The target is a T9SS type A sorting domain-containing protein from a Bacteroidota bacterium, and the sequence used here may represent a single domain of it. The binder is a nanobody (VHH) of 120 residues, numbered sequentially along its chain rather than by an antibody convention.

Target sequence: MVKIYPNPTHQNLTIEGDNLKTIRITDLLGREVFRKELQPKMSRQQIELPVLHSGVYLYTIHTINDTKSGKLLIE

Starting nanobody: DVQLVESGGGLVQPGGSLRLSCAASGDTIRDYLLGWYRQAPGKQRELVATITPKGSTLYADSVKGRFTISRDNAKNTVYLQMNSLRPEDTAVYYCNADDLEDPYGEGDYWGQGTLVTVSS

The predicted pose of the binder on its target:
């Protein structure tokens, strides 16, 4: 099961889960603003986002077997 | 679970105004990201406006200056005031409430929608 926090965030995210592969973040038009390969052996990973305009974005996290998506609020 | 019920849609002439309401039940929405989305026939659902728990607002460019989102936490309700309506605003409008602090991302709720038609 994948956790992502904090939400809202400014630039820092923590992702927890097994077999994490990638995170992708898009704006509401579907344009990619961030992508990162994750380390599948690490069940808890911290990432720093680029400076993004405040607003609502969409994240997608891929694991080996699953995909998890949701809204991310940048403030 | 949160249930959202939209109201206030209808037929209005160009240049007119409508106020949409979205009443929430099942939980207080004080700490939720709230929003209005719309979907016209044959088009994808698009963001209209959001309001954060802290009260910050964001609007689609197409509605800036004409639409206002607001929340009344005591009534557990979010509103969309739509002024200077145009035919291109015709759509089904959906209310959304998202508990962003749910780290599993499972706190995203939608209403059934209310139709707004802007036509002569």

The site on the target comprises the strand residues K3, I4, Y5, V56, Y59, K68, K71 and L73 and the loop residues M1, V2, N7, L28 and E75, mixing hydrophobic side chains with several lysines. All structures and binding outcomes described here are computed, and none has been measured. Each variant is a substitution in the nanobody, compared with the current lead, which is initially the starting design.

## N96S in CDR3

Within the binder, N96S decreases predicted affinity for the target. N96 donates or accepts hydrogen bonds through its amide, and here it bonds to the target's K71. Serine may be too short to do the same, although the variant yields no reliable pose in which to check this.

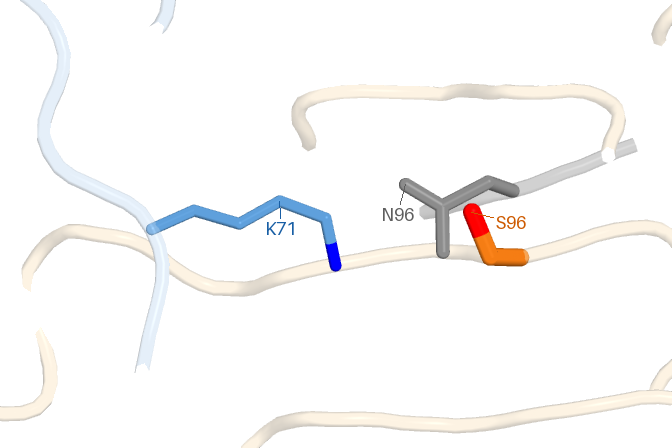
N96S beside the target's K71, with the old side chain in gray, the new one in orange and target residues in blue. Only one of the repeated predictions is pictured each time, with dashes for its possible hydrogen bonds; the text follows the consensus of the predictions, so the two can differ.

## P103G in CDR3

P103G is expected to weaken the complex. P103 rests against the target's K3 and Y5, while its backbone hydrogen-bonds to that of I4. The variant cannot be placed with confidence, but glycine plausibly costs both the packing surface of the ring and the rigidity that positions this backbone.

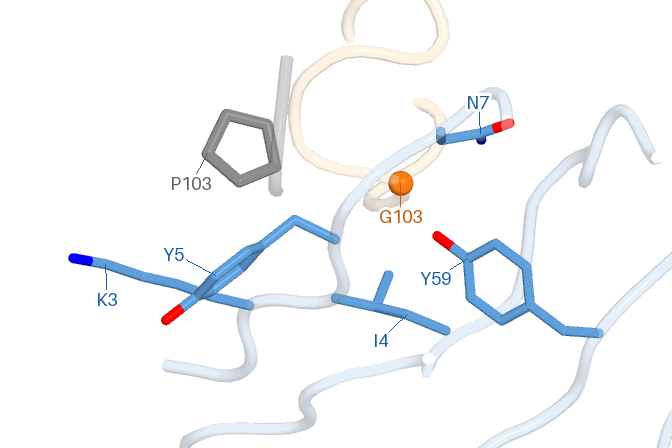
P103G laid onto the earlier design's pose, near target residues K3, I4, Y5, N7 and Y59.

## D98E in CDR3

Predicted binding is impaired by D98E. D98 forms a salt bridge with the target's K71, and glutamate retains the charge while adding a methylene group. The variant's pose is uncertain, so poor placement of the longer side chain is only a possible explanation.

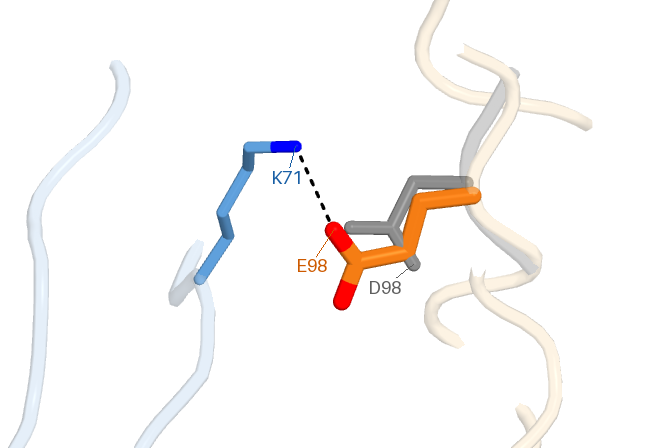
D98E shown with the target's K71.

## L100Q in CDR3

Given L100Q, the binder will likely bind the target far worse. L100 packs against the target's N7, K71 and L73. No dependable pose emerges for glutamine, but its polar amide would be a poor match for the nonpolar surface of L73 and the aliphatic stem of K71.

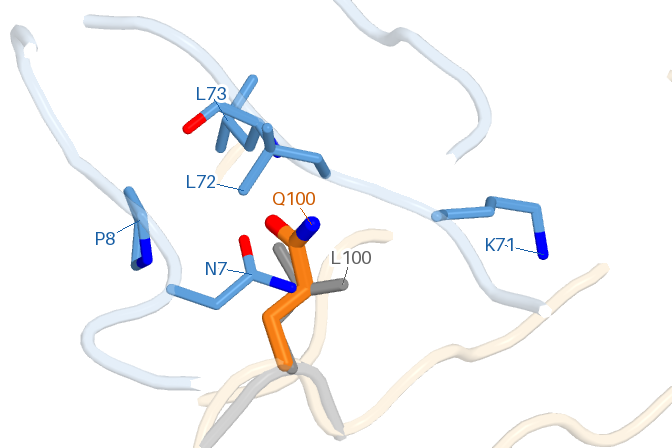
L100Q laid onto the earlier design's pose, among target residues N7, P8, K71, L72 and L73.

## E101R in CDR3

The E101R substitution increases the binder's predicted affinity. Both glutamate and arginine only graze the target's N7, so direct contacts do not explain the gain. Reversing the charge might alter the conformational preferences of this acidic loop. E101R is carried forward into the current lead.

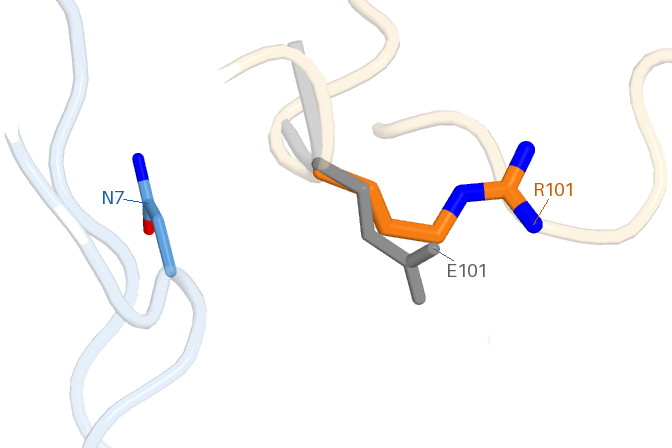
E101R shown with the target's N7.

## D108E in CDR3

D108E is expected to strengthen the complex. The salt bridge from position 108 to the target's K71 persists, and the binder's D98 now also packs against that lysine. The longer reach of glutamate may let K71 settle more snugly among its partners. The current lead now carries E101R/D108E.

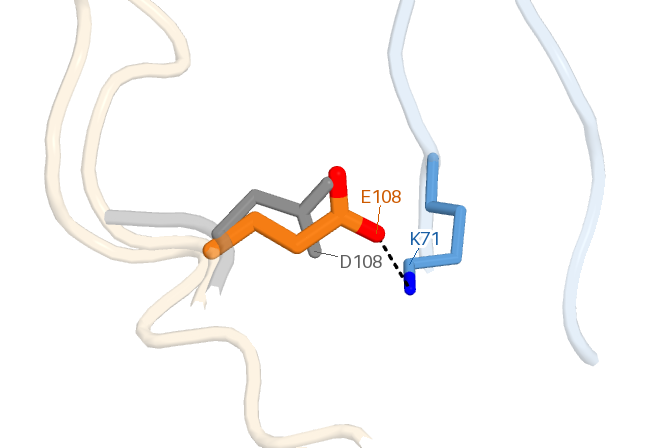
D108E shown with the target's K71.

## D98L in CDR3

Modelled binding is severely impaired by D98L. Leucine still packs against the target's K71 but cannot form the salt bridge, and the binder's L100 loses its contact with the lysine. A new hydrogen bond from the binder's Y37 to K71 appears insufficient to compensate.

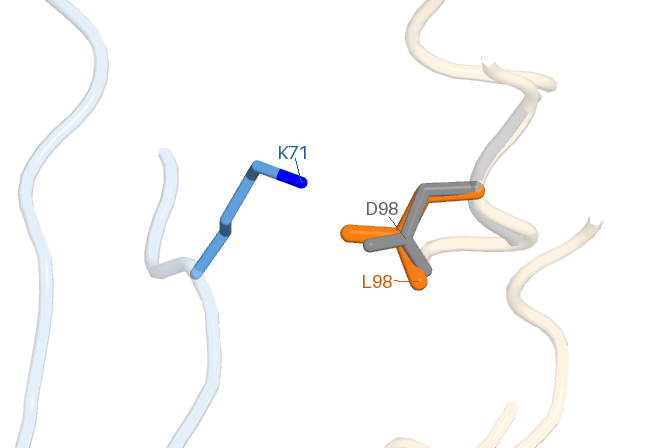
D98L shown with the target's K71.

## P103Y in CDR3

With P103Y, the binder will likely bind much more weakly. Tyrosine retains the packing on the target's K3 and Y5 and the backbone hydrogen bond to I4, leaving the loss unexplained by contacts. Taken with P103G, the result suggests that proline's restraint of the backbone matters.

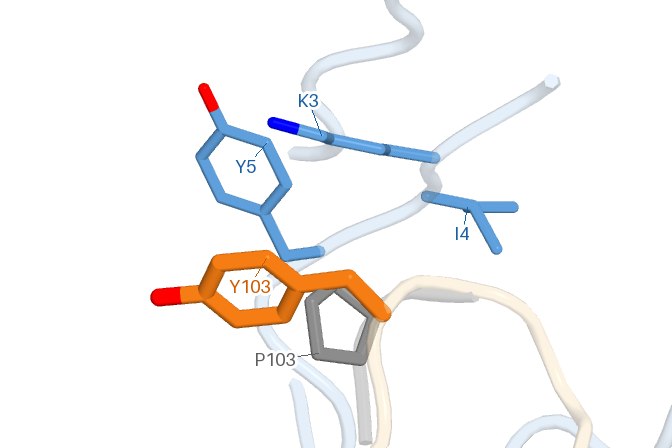
P103Y shown with target residues K3, I4 and Y5.

## R101Y in CDR3

Within the binder, R101Y sharply decreases predicted affinity. Arginine only brushes the target's N7, whereas tyrosine packs against P8, so an added contact accompanies a poorer result. Since arginine outperforms both glutamate and tyrosine, positive charge may be useful here, although no target partner for it is evident.

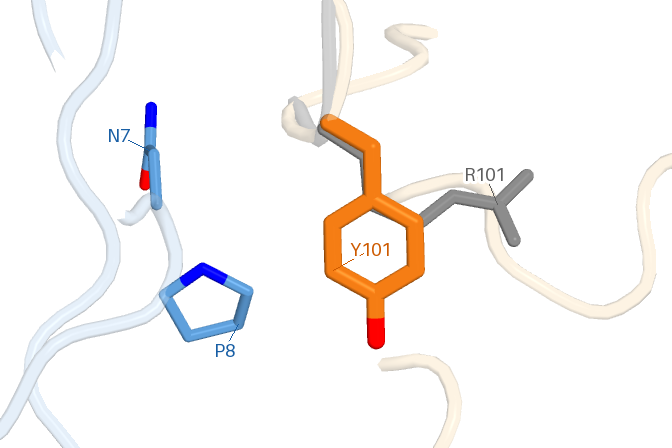
R101Y shown with target residues N7 and P8.

## D98S in CDR3

D98S is expected to weaken the complex substantially. Serine replaces the salt bridge and packing on the target's K71 with a hydrogen bond, and the binder's Y37 again bonds to the lysine. Neutral hydrogen bonds seem to be an inadequate replacement for the aspartate's charge pairing.

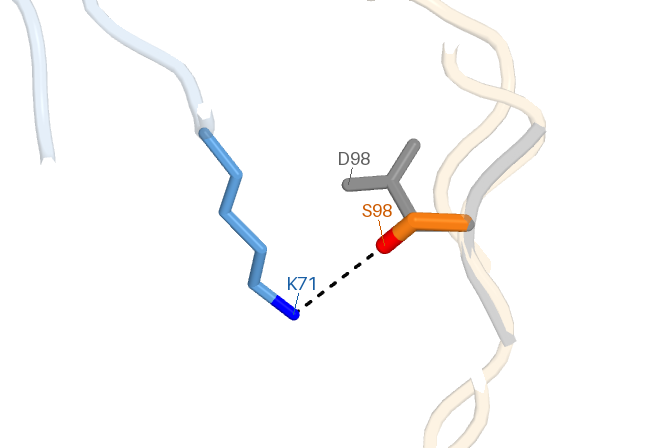
D98S shown with the target's K71.

## R30K in CDR1

Predicted binding is essentially preserved under R30K. Neither residue makes sustained contact with the target, and both are positively charged, which is consistent with a neutral exchange away from the interface. The current lead retains R30.

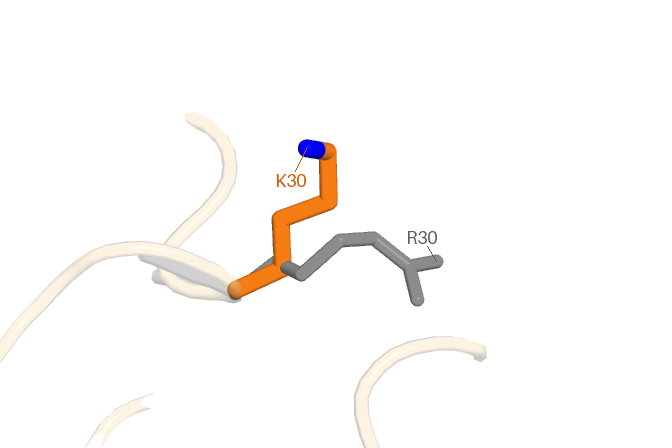
R30K, with no target residue close enough to be drawn.

## G105E in CDR3

If the binder is given G105E, it will likely bind far worse. Glycine makes only marginal contact with the target's Y59 and K68, while glutamate packs against both and hydrogen-bonds to Y59. These gains do not account for the outcome. The loop may need glycine's conformational freedom or its small size.

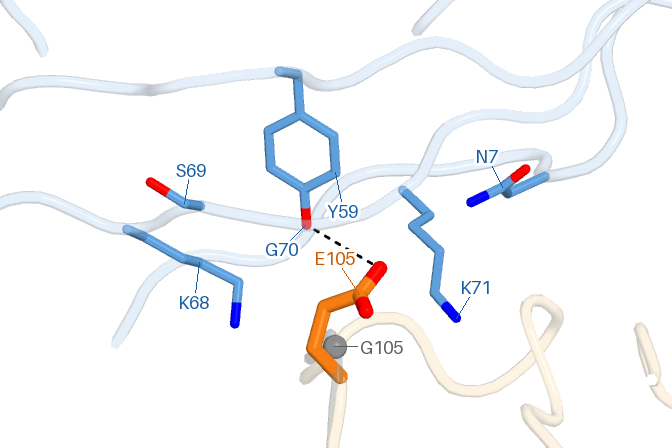
G105E shown with target residues N7, Y59, K68, S69, G70 and K71.

## E106S in CDR3

The E106S substitution leaves predicted affinity about the same. Glutamate lies at the fringe of the target's M1 and K68, and serine has no persistent contact. The acid therefore seems to contribute little despite the nearby lysine. The substitution is not carried forward.

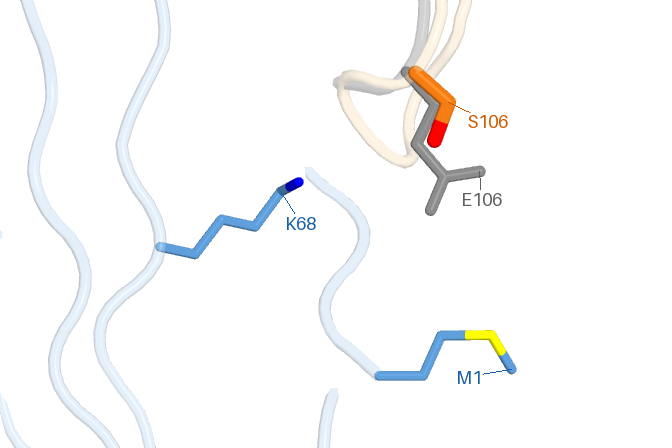
E106S shown with target residues M1 and K68.

## E108L in CDR3

E108L is expected to weaken the complex. Leucine gives up the salt bridge and scarcely reaches the target's K71. The binder also loses N96's hydrogen bond and D98's packing to that lysine, suggesting that E108 helps hold K71 in place for its other partners.

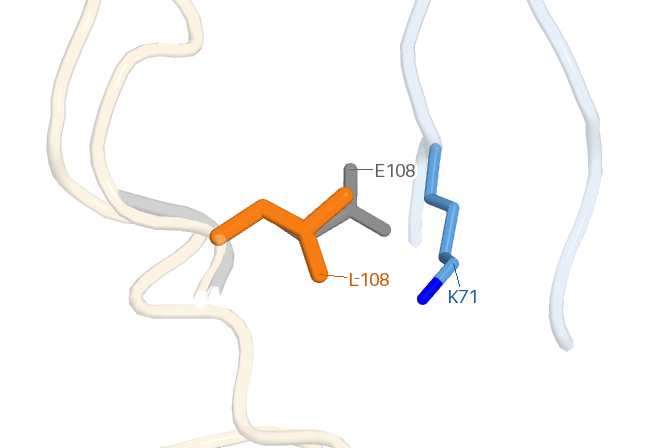
E108L shown with the target's K71.

## Y104M in CDR3

Modelled binding is largely preserved with Y104M. Methionine keeps the packing against the target's M1 and K3 and the backbone hydrogen bond to K68, losing only tyrosine's hydrogen bond to K3. Bulk and backbone placement thus appear more important than the hydroxyl or aromatic ring. The current lead keeps Y104.

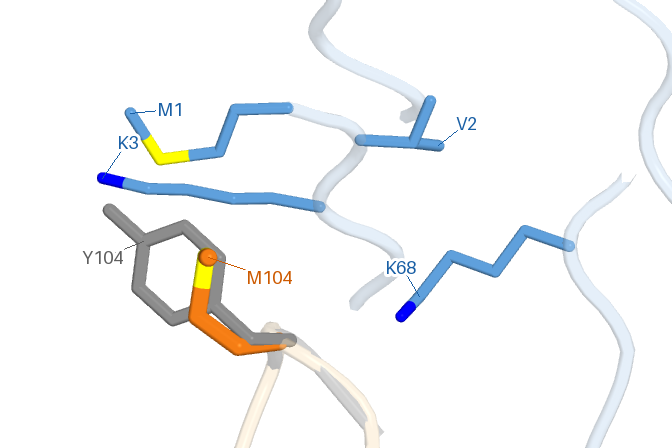
Y104M shown with target residues M1, V2, K3 and K68.

## L33E in CDR1

Given L33E, the binder will likely bind much worse. In the current lead, L33 packs against the target's V56 and K71. Glutamate keeps the V56 contact and exchanges packing on K71 for a salt bridge, while the binder's L100 gains a backbone hydrogen bond to the target's N7. Losing nonpolar cover and placing a charge beside V56 may outweigh both additions.

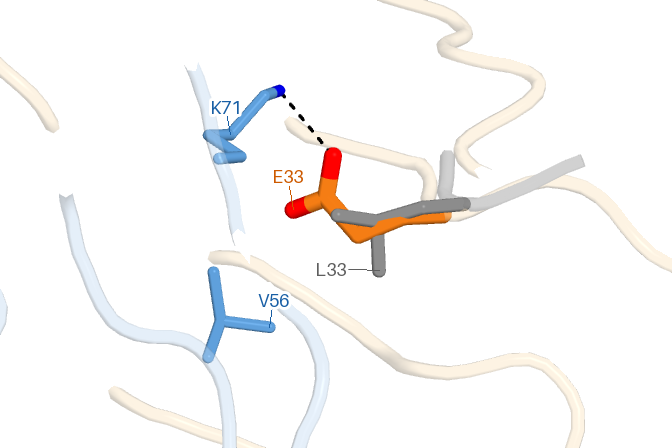
L33E shown with target residues V56 and K71.

## L33I in CDR1

Within the binder, L33I greatly decreases predicted affinity. Isoleucine is similarly hydrophobic but branches closer to the backbone, and it packs against the target's V56 without engaging K71. Both substitutions at position 33 lose that packing on K71, which suggests that leucine's shape is important.

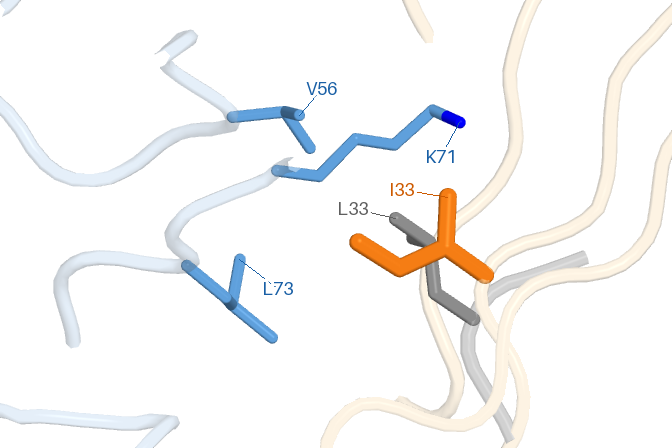
L33I shown with target residues V56, K71 and L73.

## D98E alongside R101 and E108

In this background, D98E is expected to weaken the complex considerably. Glutamate maintains the salt bridge to the target's K71 but no longer packs against it, and the binder's Y37 gains a hydrogen bond to the lysine. Charge alone appears insufficient, and the shorter reach of aspartate probably matters as well.

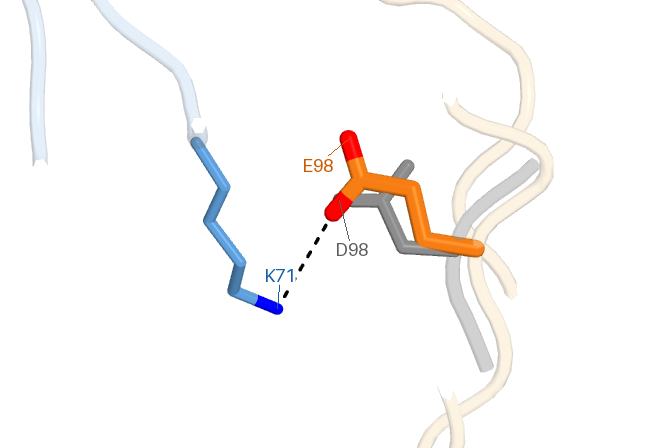
D98E shown with the target's K71.

## D98T in CDR3

Predicted binding is strongly impaired by D98T. Threonine packs against the target's K71 and hydrogen-bonds to it, but the salt bridge is lost. The bond from the binder's Y37 to K71 appears, as with every replacement of D98 in this lead, and may signal a less favorable arrangement around the lysine.

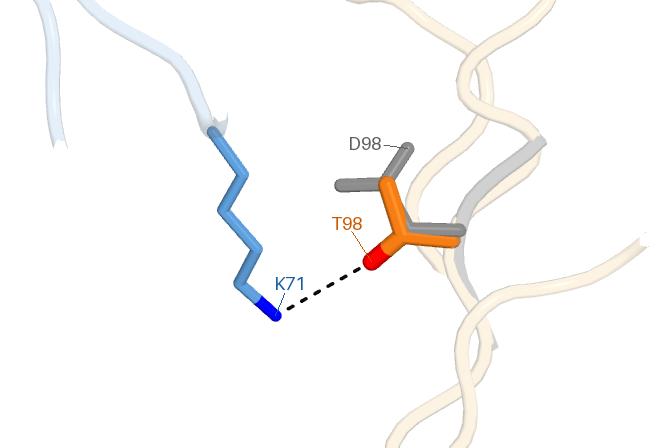
D98T shown with the target's K71.

## What the target wants from a binder

The best design overall is E101R/D108E. It is predicted to bind far better than the starting nanobody, and its modelled interface is of moderate confidence.

Final nanobody: DVQLVESGGGLVQPGGSLRLSCAASGDTIRDYLLGWYRQAPGKQRELVATITPKGSTLYADSVKGRFTISRDNAKNTVYLQMNSLRPEDTAVYYCNADDLRDPYGEGEYWGQGTLVTVSS

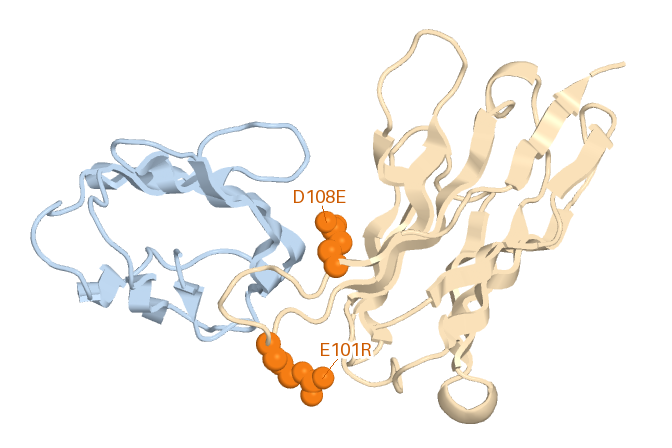
The final complex, with the target in pale blue, the binder in pale orange and the side chains that differ from the start as orange spheres.

The predictions favor a binder that surrounds the target's K71 with closely fitted partners: a short acid at position 98, a longer acid at 108 and the hydrogen-bonding amide of N96. Leucines at 33 and 100 pack against the same lysine and extend the nonpolar contact to the target's V56 and L73, respectively.

Near the target's N-terminus, the models favor proline at binder position 103, where the backbone pairs with the target's I4, and a large side chain at 104, either tyrosine or methionine. Arginine at 101 and glycine at 105 are preferred despite making little direct contact, while positions 30 and 106 tolerate the substitutions tried. In CDR2, T52 packs on the target's L73 and K54 forms a salt bridge with its E75, but neither position has been varied.

The changes to avoid, on these predictions, are removing either acid at K71, lengthening D98, shortening N96, making either leucine polar, altering the branching of L33, and replacing P103 or G105. An added contact is not sufficient grounds for a substitution, since R101Y, G105E and L33E each introduce new interactions and are all predicted to bind far worse.